# Editing a minibinder against a diguanylate cyclase

The surface this binder covers is assembled from separate stretches of a diguanylate cyclase from an Acidobacteriota bacterium. The first turn of a helix lies beside several proline-containing loops and a short helical segment, offering a mix of nonpolar side chains, charges and exposed backbone.

Target sequence: MQHEALTDGLTGCFNRRFFEIQLERDLHLATRMRQPVSLIFLDVDHFKHVNDTYGHDAGDAALRILANALREEVRGVDTAARYGGEEFAIILPQAGPDGALAVAERLRSRIERTEVPGVGCITASLGVATYPLHASSRDLLVTTADRALYHAKNTGRNRVCSPTDFPLEEMPALPSEPDTTARDTAEVLAESRAALESQESVLPSDL

The starting minibinder has 67 residues: MSEEEFEEDVEVLREFVESPEAKNYNEEYAKEFLEELESGENREENEEVLRDRVSFFRAVLRRRRRR

Backbone model:
């Protein structure tokens, strides 16, 4: 009959569909209650290399181990979701920026210390942003966290970044469409990431 | 939090609100928060919130000075 999967079969985390529904609900409630919501994007460092060198079973094991670490570090009110192949998203209701950074750093440290059988240690890069401080809307929240993740990956990986760590204005502007459109989060992120990739092709040599 | 520390943190927020960089973030939120702090309403909760936020305001202001 109706078969709606809300979880990722490999990891047991929520899937992208659930994440998008829950993010809208958490932001709506936070606006009404005048409370913050923090978002963490997390990407497994060098995940293609893990698969290429050790096989897809090793990559799957790495994702399961990472997902277990996420579930153990978050509260029952938090949402941990597998957003893409090696990408995870965490929603932290009622968490301000320093609280979210603390959670993100605990995750980073725990992942770094955890061994994947047959592979060794893996690391992750994390980007953090907080509504309403860093961003006034859902679209700005997701793109700001993603840009923080991009910064983490481009400044050495295995680290947590937030708007404290980079000037947002030095990144390409978002398309000017308002949040009230029916655009979903995946479309917003794809546009933002494409703009970042265009800027990267003319990257200054002084990095 | 000491009264001196609180006053220093409020001044950091005020400087952020007055900076052109505030427009790159949620400026309206920062202005409303500053008004609440100056009103004295919910002082204890607002001091905790300010402590949680102030490192971001400082970071933005520090980057402005460098460039």
């Amino acid at each position: 009959m109706q078969h709606e999967a809300l979880t990722d079969g490999l990891t047991g985390c929520f899937n992208r569909r659930f994440f998008e529904i829950q993010l809208e609900r958490d932001l709506h409630l936070a606006t009404r209650m005048r409370q913050p919501v923090s978002l963490i994007f997390l990407d497994v460092d060098h995940f293609k290399h893990v698969n290429d060198t050790y096989g897809h079973d090793a990559g799957d094991a790495a994702l399961r181990i990472l997902a277990n670490a996420l579930r153990e570090e978050v509260r029952g009110v938090d949402t941990a979701a597998r957003y893409g192949g090696e990408e995870f998203a965490i929603i932290l209701p009622q968490a301000g920026p320093d609280g979210a950074l603390a959670v993100a750093e605990r995750l980073r440290s725990r992942i770094e210390r955890t061994e994947v059988p047959g592979v060794g240690c893996i690391t992750a890069s994390l980007g953090v942003a907080t509504y309403p401080l860093h961003a006034s809307s859902r679209d700005l929240l997701v793109t700001t966290a993603d840009r923080a993740l991009y910064h983490a990956k481009n400044t050495g990986r295995n680290r947590v970044c937030s708007p404290t760590d980079f000037p947002l204005e030095e990144m390409p502007a978002l398309p000017s469409e308002p949040d009230t459109t029916a655009r979903d989060t995946a479309e917003v992120l794809a546009e933002s990431r494409a703009a970042l990739e265009s800027q990267e092709s003319v990257l200054p040599s002084d990095l | 939090m000491s009264e001196e520390e609180f006053e220093e943190d409020v001044e950091v927020l005020r400087e952020f609100v007055e900076s052109p960089e505030a427009k790159n973030y949620n400026e309206e939120y920062a202005k409303e928060f500053l008004e609440e702090l100056e009103s004295g309403e919910n002082r204890e909760e607002n001091e905790e919130v300010l402590r949680d936020r102030v490192s971001f305001f400082r970071a933005v202001l520090r980057r402005r000075r460098r460039r």

The structures here are computed, so every effect on binding is a prediction rather than a measurement.

The binder meets the target mainly through helix 4, with further contacts from helices 2 and 3 and the loop between them. A script picks the edits, and each candidate is compared with its parent, the best design so far. Residues on the target are labeled as such, and all others belong to the binder.

## 1. R53Y

R53, on helix 4, rests against target P97 and L133. With tyrosine in its place, predicted affinity increases sharply, and this candidate becomes the parent.

Y53 keeps those contacts and reaches target P36 and G96. Nearby, Y25 meets target H134, and N26 settles against target L133 with a backbone-to-backbone hydrogen bond, while N24 loses target E169 and F56 loses target P163. An aromatic ring probably suits this proline and leucine surface better than a flexible, charged arginine.

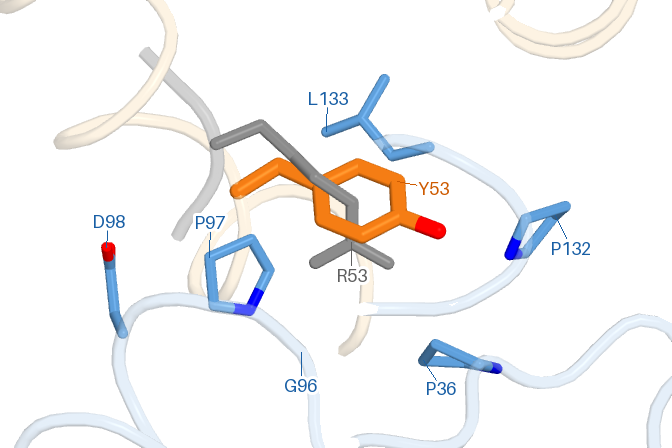
R53Y among target P36, G96, P97 and L133, with the old side chain in gray, the new one in orange and target residues in blue. Here and below, any dashes link polar atoms that lie close in one sampled model; the discussion ignores those that don't recur across predictions.

## 2. N26Y+Y29M

Loop residue N26 hydrogen-bonds to the backbone of target P132 and L133, and Y29, on helix 3, lies against the same residues. The pair of edits is strongly disfavored by the calculation.

The binder has no reliable placement, so there are no new contacts to read. Losing either the asparagine amide or the ring at position 29 could be responsible.

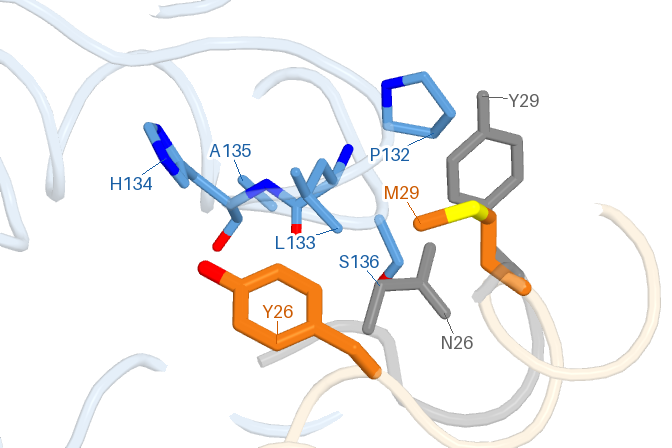
N26Y+Y29M, overlaid on the parent's pose, beside target P132, L133, H134 and S136.

## 3. N26S+Y53N

This candidate shortens N26, the partner of target P132 and L133, and puts a small amide where Y53 covers target P36, G96, P97 and L133. It underperforms in silico by a wide margin.

No convincing complex emerges. Serine may be too short to reach the target backbone, and asparagine offers little nonpolar surface, but the effects cannot be separated.

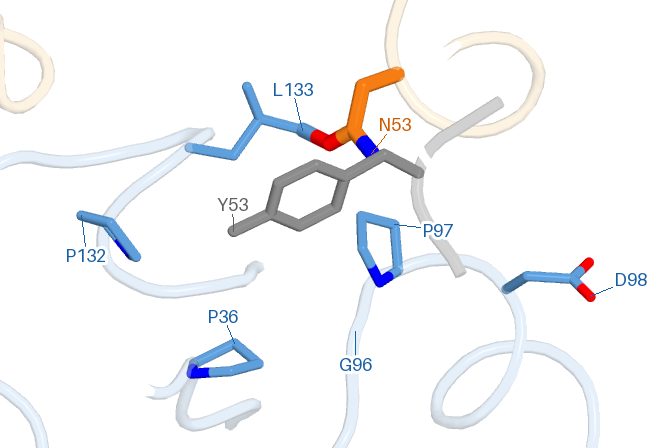
Y53N with target P36, G96, P97 and L133.

## 4. D52E+S55T

On helix 4, D52 hydrogen-bonds to the backbone of target G96, D98 and G99, and S55 bonds to target D98 through both side chain and backbone. Each edit adds a single carbon. Predicted affinity is lower, and the parent stays.

E52 loses the side-chain bond to the backbone of target D98, T55 loses its backbone bond to that residue, and Y53 slips off target P36 and G96. The first turn of a helix exposes backbone NH groups, and a short aspartate may fit them especially well, despite the like charge on target D98. Threonine's branch could also be a cost.

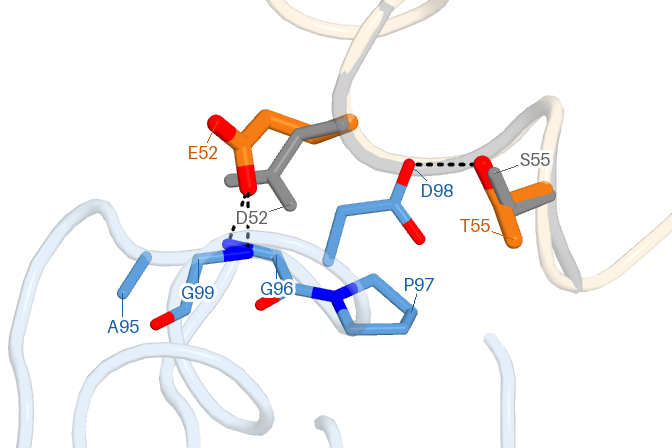
D52E+S55T beside target G96, P97, D98 and G99.

## 5. N26F

Here N26 changes alone, trading the amide that bonds to the backbone of target P132 for a phenyl ring. Predicted affinity decreases steeply.

The model cannot place the binder with confidence. Phenylalanine is bulky, and its side chain cannot make that hydrogen bond. Together with the tyrosine and serine candidates, this suggests a need for a polar group of asparagine's size and reach.

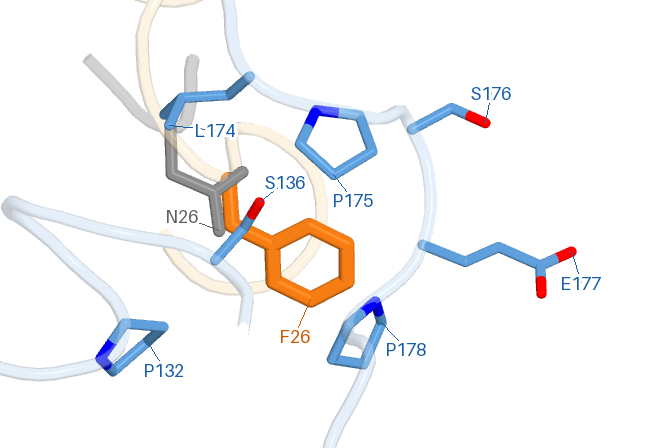
N26F with target P132, S136 and the stretch from L174 to P178.

## 6. N24W+F56L

N24, on helix 2, only grazes target L168, whereas F56, on helix 4, nestles among target P97, L133, H134 and T164. The calculation heavily disfavors this combination.

The bound arrangement is uncertain. Leucine is hydrophobic but lacks the broad, flat face of phenylalanine and may fill the site poorly. The large tryptophan could contribute too.

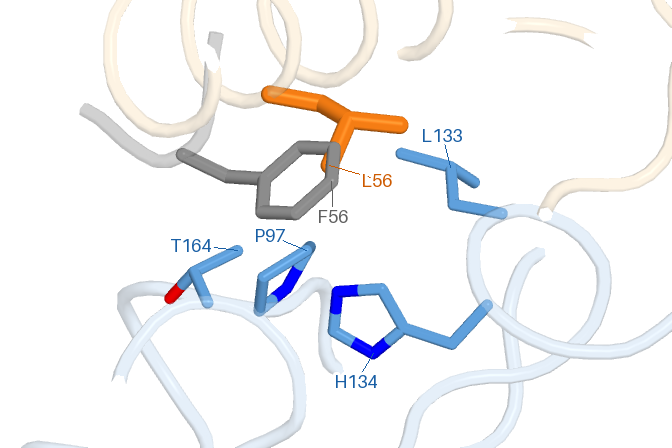
F56L amid target P97, L133, H134 and T164.

## 7. E45L+F56Y

E45, on helix 4, brushes target Q35 and becomes nonpolar, while F56 gains a hydroxyl on the ring that contacts target L133 and H134. Predicted affinity is far lower than the parent's.

There is no dependable pose to inspect. A hydroxyl is costly to bury without a partner, which is a plausible explanation, although E45L is not tested alone.

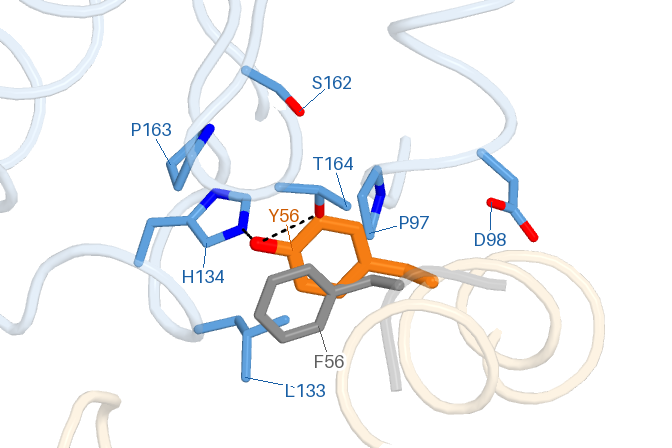
F56Y near target P97, L133, H134, P163 and T164.

## 8. Y25E+F56K

Both edits exchange a ring for a charge. Y25, in the loop, leans on target H134 and L168, and F56 sits against target P97, L133, H134 and T164. In silico, the candidate greatly underperforms.

Its position on the target is unresolved. Charged side chains prefer water and probably replace these packing surfaces poorly, though either edit might dominate.

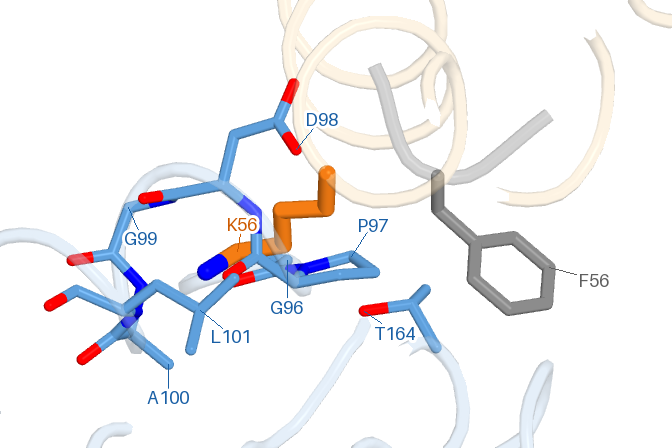
F56K, overlaid on the parent's pose, with target P97, D98, L101 and T164.

## 9. E45T+F56L

Leucine again replaces the F56 ring beside target P97 and L133, now with threonine where E45 skims target Q35. The result is a large decrease in predicted affinity.

Once more, no trustworthy complex forms. Every candidate that alters F56 fares similarly whatever the accompanying edit, which points to the phenylalanine without strictly isolating it.

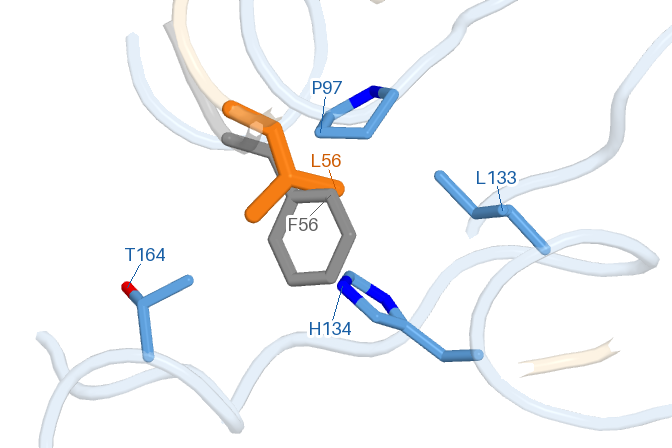
F56L and neighboring target residues P97, L133, H134 and T164.

## 10. Y25H

Y25 spans target H134 and L168, and histidine offers a smaller, more polar ring. This edit is strongly disfavored by the calculation.

H25 still touches target L168 but loses target H134. Farther away, Y53 loses target G96, and S55 loses its backbone bond to target D98. Tyrosine's reach may help seat both the loop and helix 4.

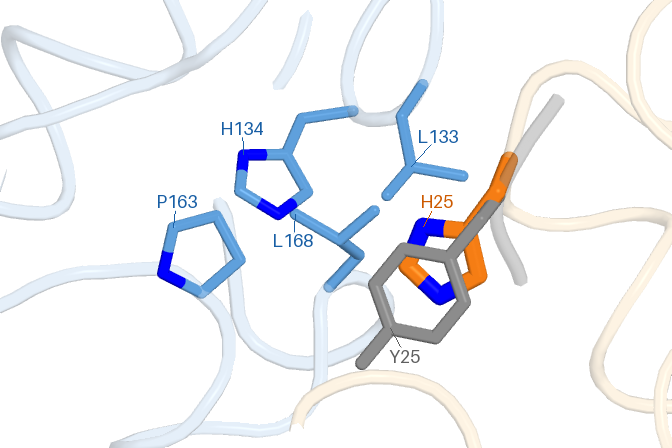
Y25H with target L133, H134, P163 and L168.

## 11. Y29I

Y29 lies over target P132 and L133, and isoleucine swaps its ring for a branched aliphatic group. Predicted affinity is much lower.

The model finds no clear binding position. Since the candidate carrying methionine also fares poorly, hydrophobicity alone seems insufficient. Aromatic faces stack well on proline, which may be what matters here.

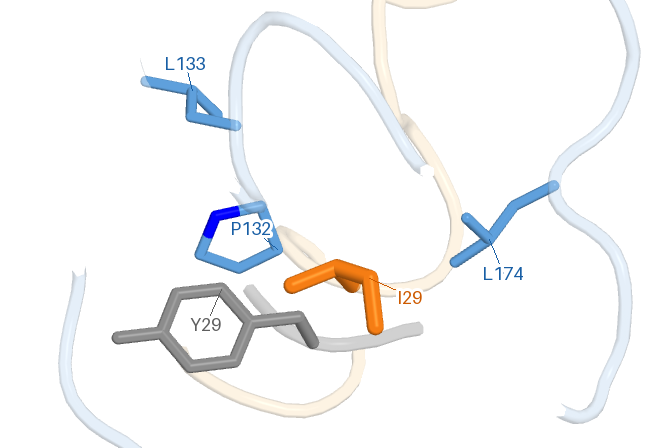
Y29I beside target P132, L133 and L174.

## 12. N24Q+V54R

Both positions sit at the rim: N24 makes slight contact with target L168, as does V54, on helix 4, with target D98. The candidate outperforms its parent in silico, and both edits carry forward.

Q24 now rests on target L168, and the backbone of R54 hydrogen-bonds to target D98, though Y53 loses target P36. Glutamine's extra length may help. Arginine could also complement the nearby negative charge, but no salt bridge appears, and neither edit can take sole credit.

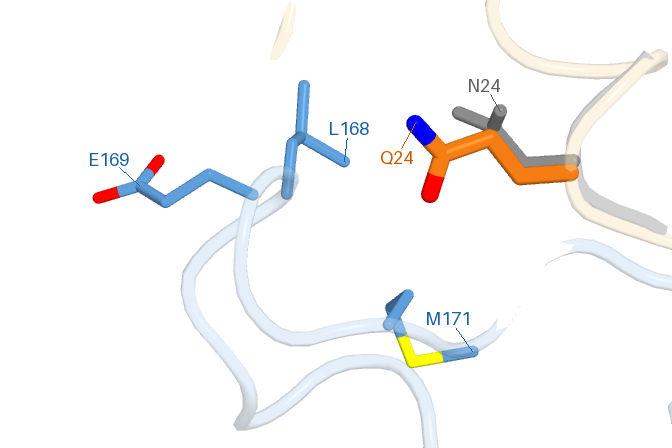
N24Q near target L168, E169 and M171.

## 13. A59Y+R66E

Toward the end of helix 4, A59 lightly touches target T164, while R66 has no lasting contact with the target. Predicted affinity is essentially unchanged, so the parent is kept.

Y59 lies against target T164, but D52 loses its side-chain bond to the backbone of target D98. The gain and loss may offset each other. E66 stays clear of the target.

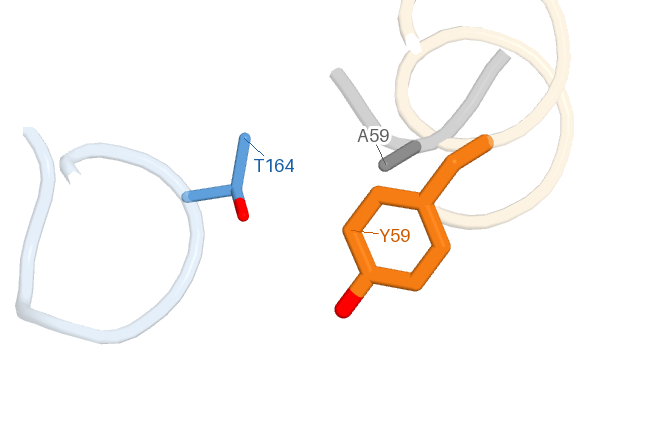
A59Y next to target T164.

## 14. Q24Y+R66E

Q24, which contacts target L168, becomes aromatic, and the charge reversal at R66, away from the interface, returns. The calculation favors this candidate, making it the parent.

Y24 stays on target L168 and its neighbor Y25 gains target M171, while R54 gives up its backbone bond to target D98. A ring plausibly suits this leucine and methionine patch. E66 still makes no steady contact, so the contacts cannot explain any share it has in the gain.

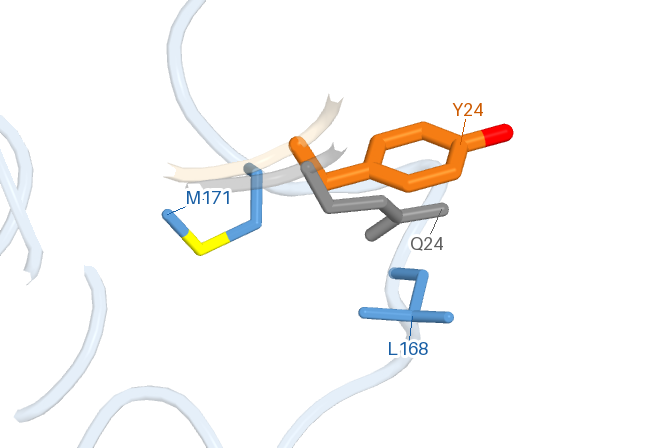
Q24Y with target L168 and M171.

## 15. R51K+R63T

On helix 4, R51 just skirts target D98, and R63 hydrogen-bonds to the backbone of target T164 and F166. With both replaced, predicted affinity decreases, and the edits are dropped.

K51 remains marginal, T63 loses hold of the target, and A59 parts from target T164. New backbone bonds from R54 and F56 to target D98 do not make up the difference. Threonine's inability to match arginine's reach is the likelier cause, though it is not isolated.

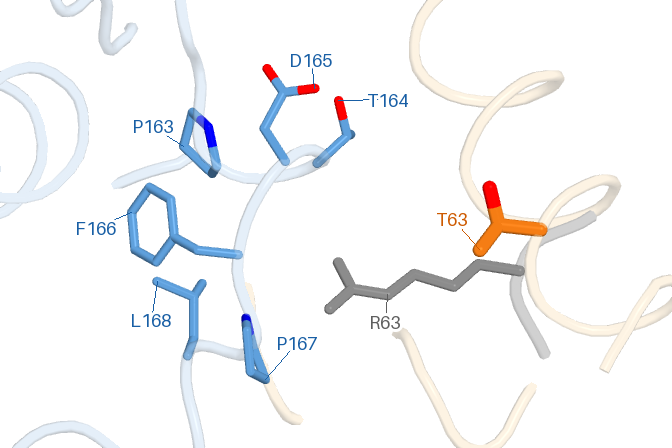
R63T beside the target stretch from P163 to L168.

## 16. Y29T+D52H

Y29 covers target P132 and L133, and D52 bonds to the backbone of target G96, D98 and G99. This candidate underperforms severely in silico.

The model gives no firm placement. Threonine removes the ring beside the target's proline, and histidine removes the carboxylate at the start of the target's helix. Either loss would fit the earlier results.

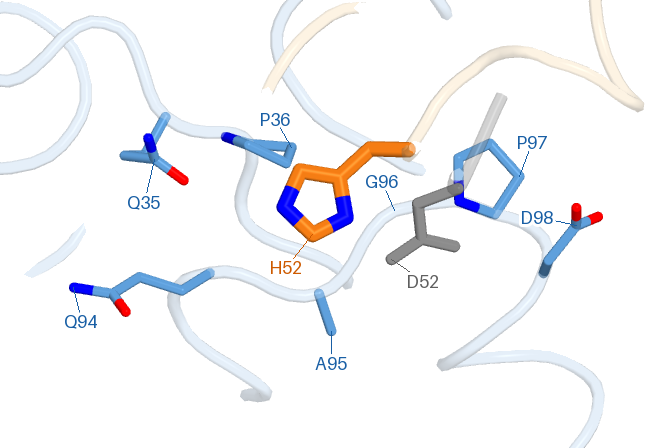
D52H near target P36, A95, G96, P97 and D98.

## What this target wants from a binder

The best design is candidate 14, which carries N24Y+R53Y+V54R+R66E relative to the start and has a far higher predicted affinity.

Final sequence: MSEEEFEEDVEVLREFVESPEAKYYNEEYAKEFLEELESGENREENEEVLRDYRSFFRAVLRRRRER

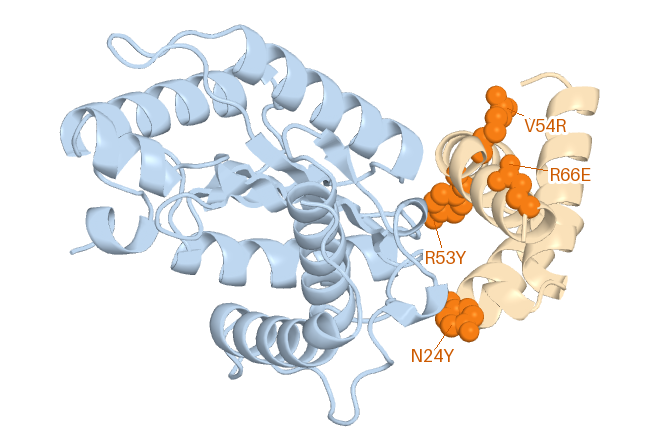
The final complex, with the target in pale blue, the binder in pale orange and side chains that differ from the start as orange spheres.

The predictions favor a cluster of aromatic rings around target L133 and the nearby prolines, supplied in this confidently modeled interface by Y29, Y53, F56 and the untested F57. Single edits support tyrosine at positions 29 and 53, while the case for F56 rests on paired edits. In the loop, they favor Y25, spanning target H134, L168 and M171, and Y24 appears to be a useful neighbor.

Around these rings, the predictions favor polar side chains of the right length: N26 for the backbone of target P132, D52 and S55 for the helix start around target D98, and R63 for the backbone of target T164 and F166. Of these, only N26 is tested alone. E36 adds a salt bridge to target R34 that no candidate probes.

The changes to avoid, by these predictions, are shrinking or charging the central rings and altering the reach of the backbone-binding residues, even with swaps that look conservative. The room for improvement lies in covering nonpolar target surface more fully, as at position 53, and perhaps at rim positions such as 24 and 54.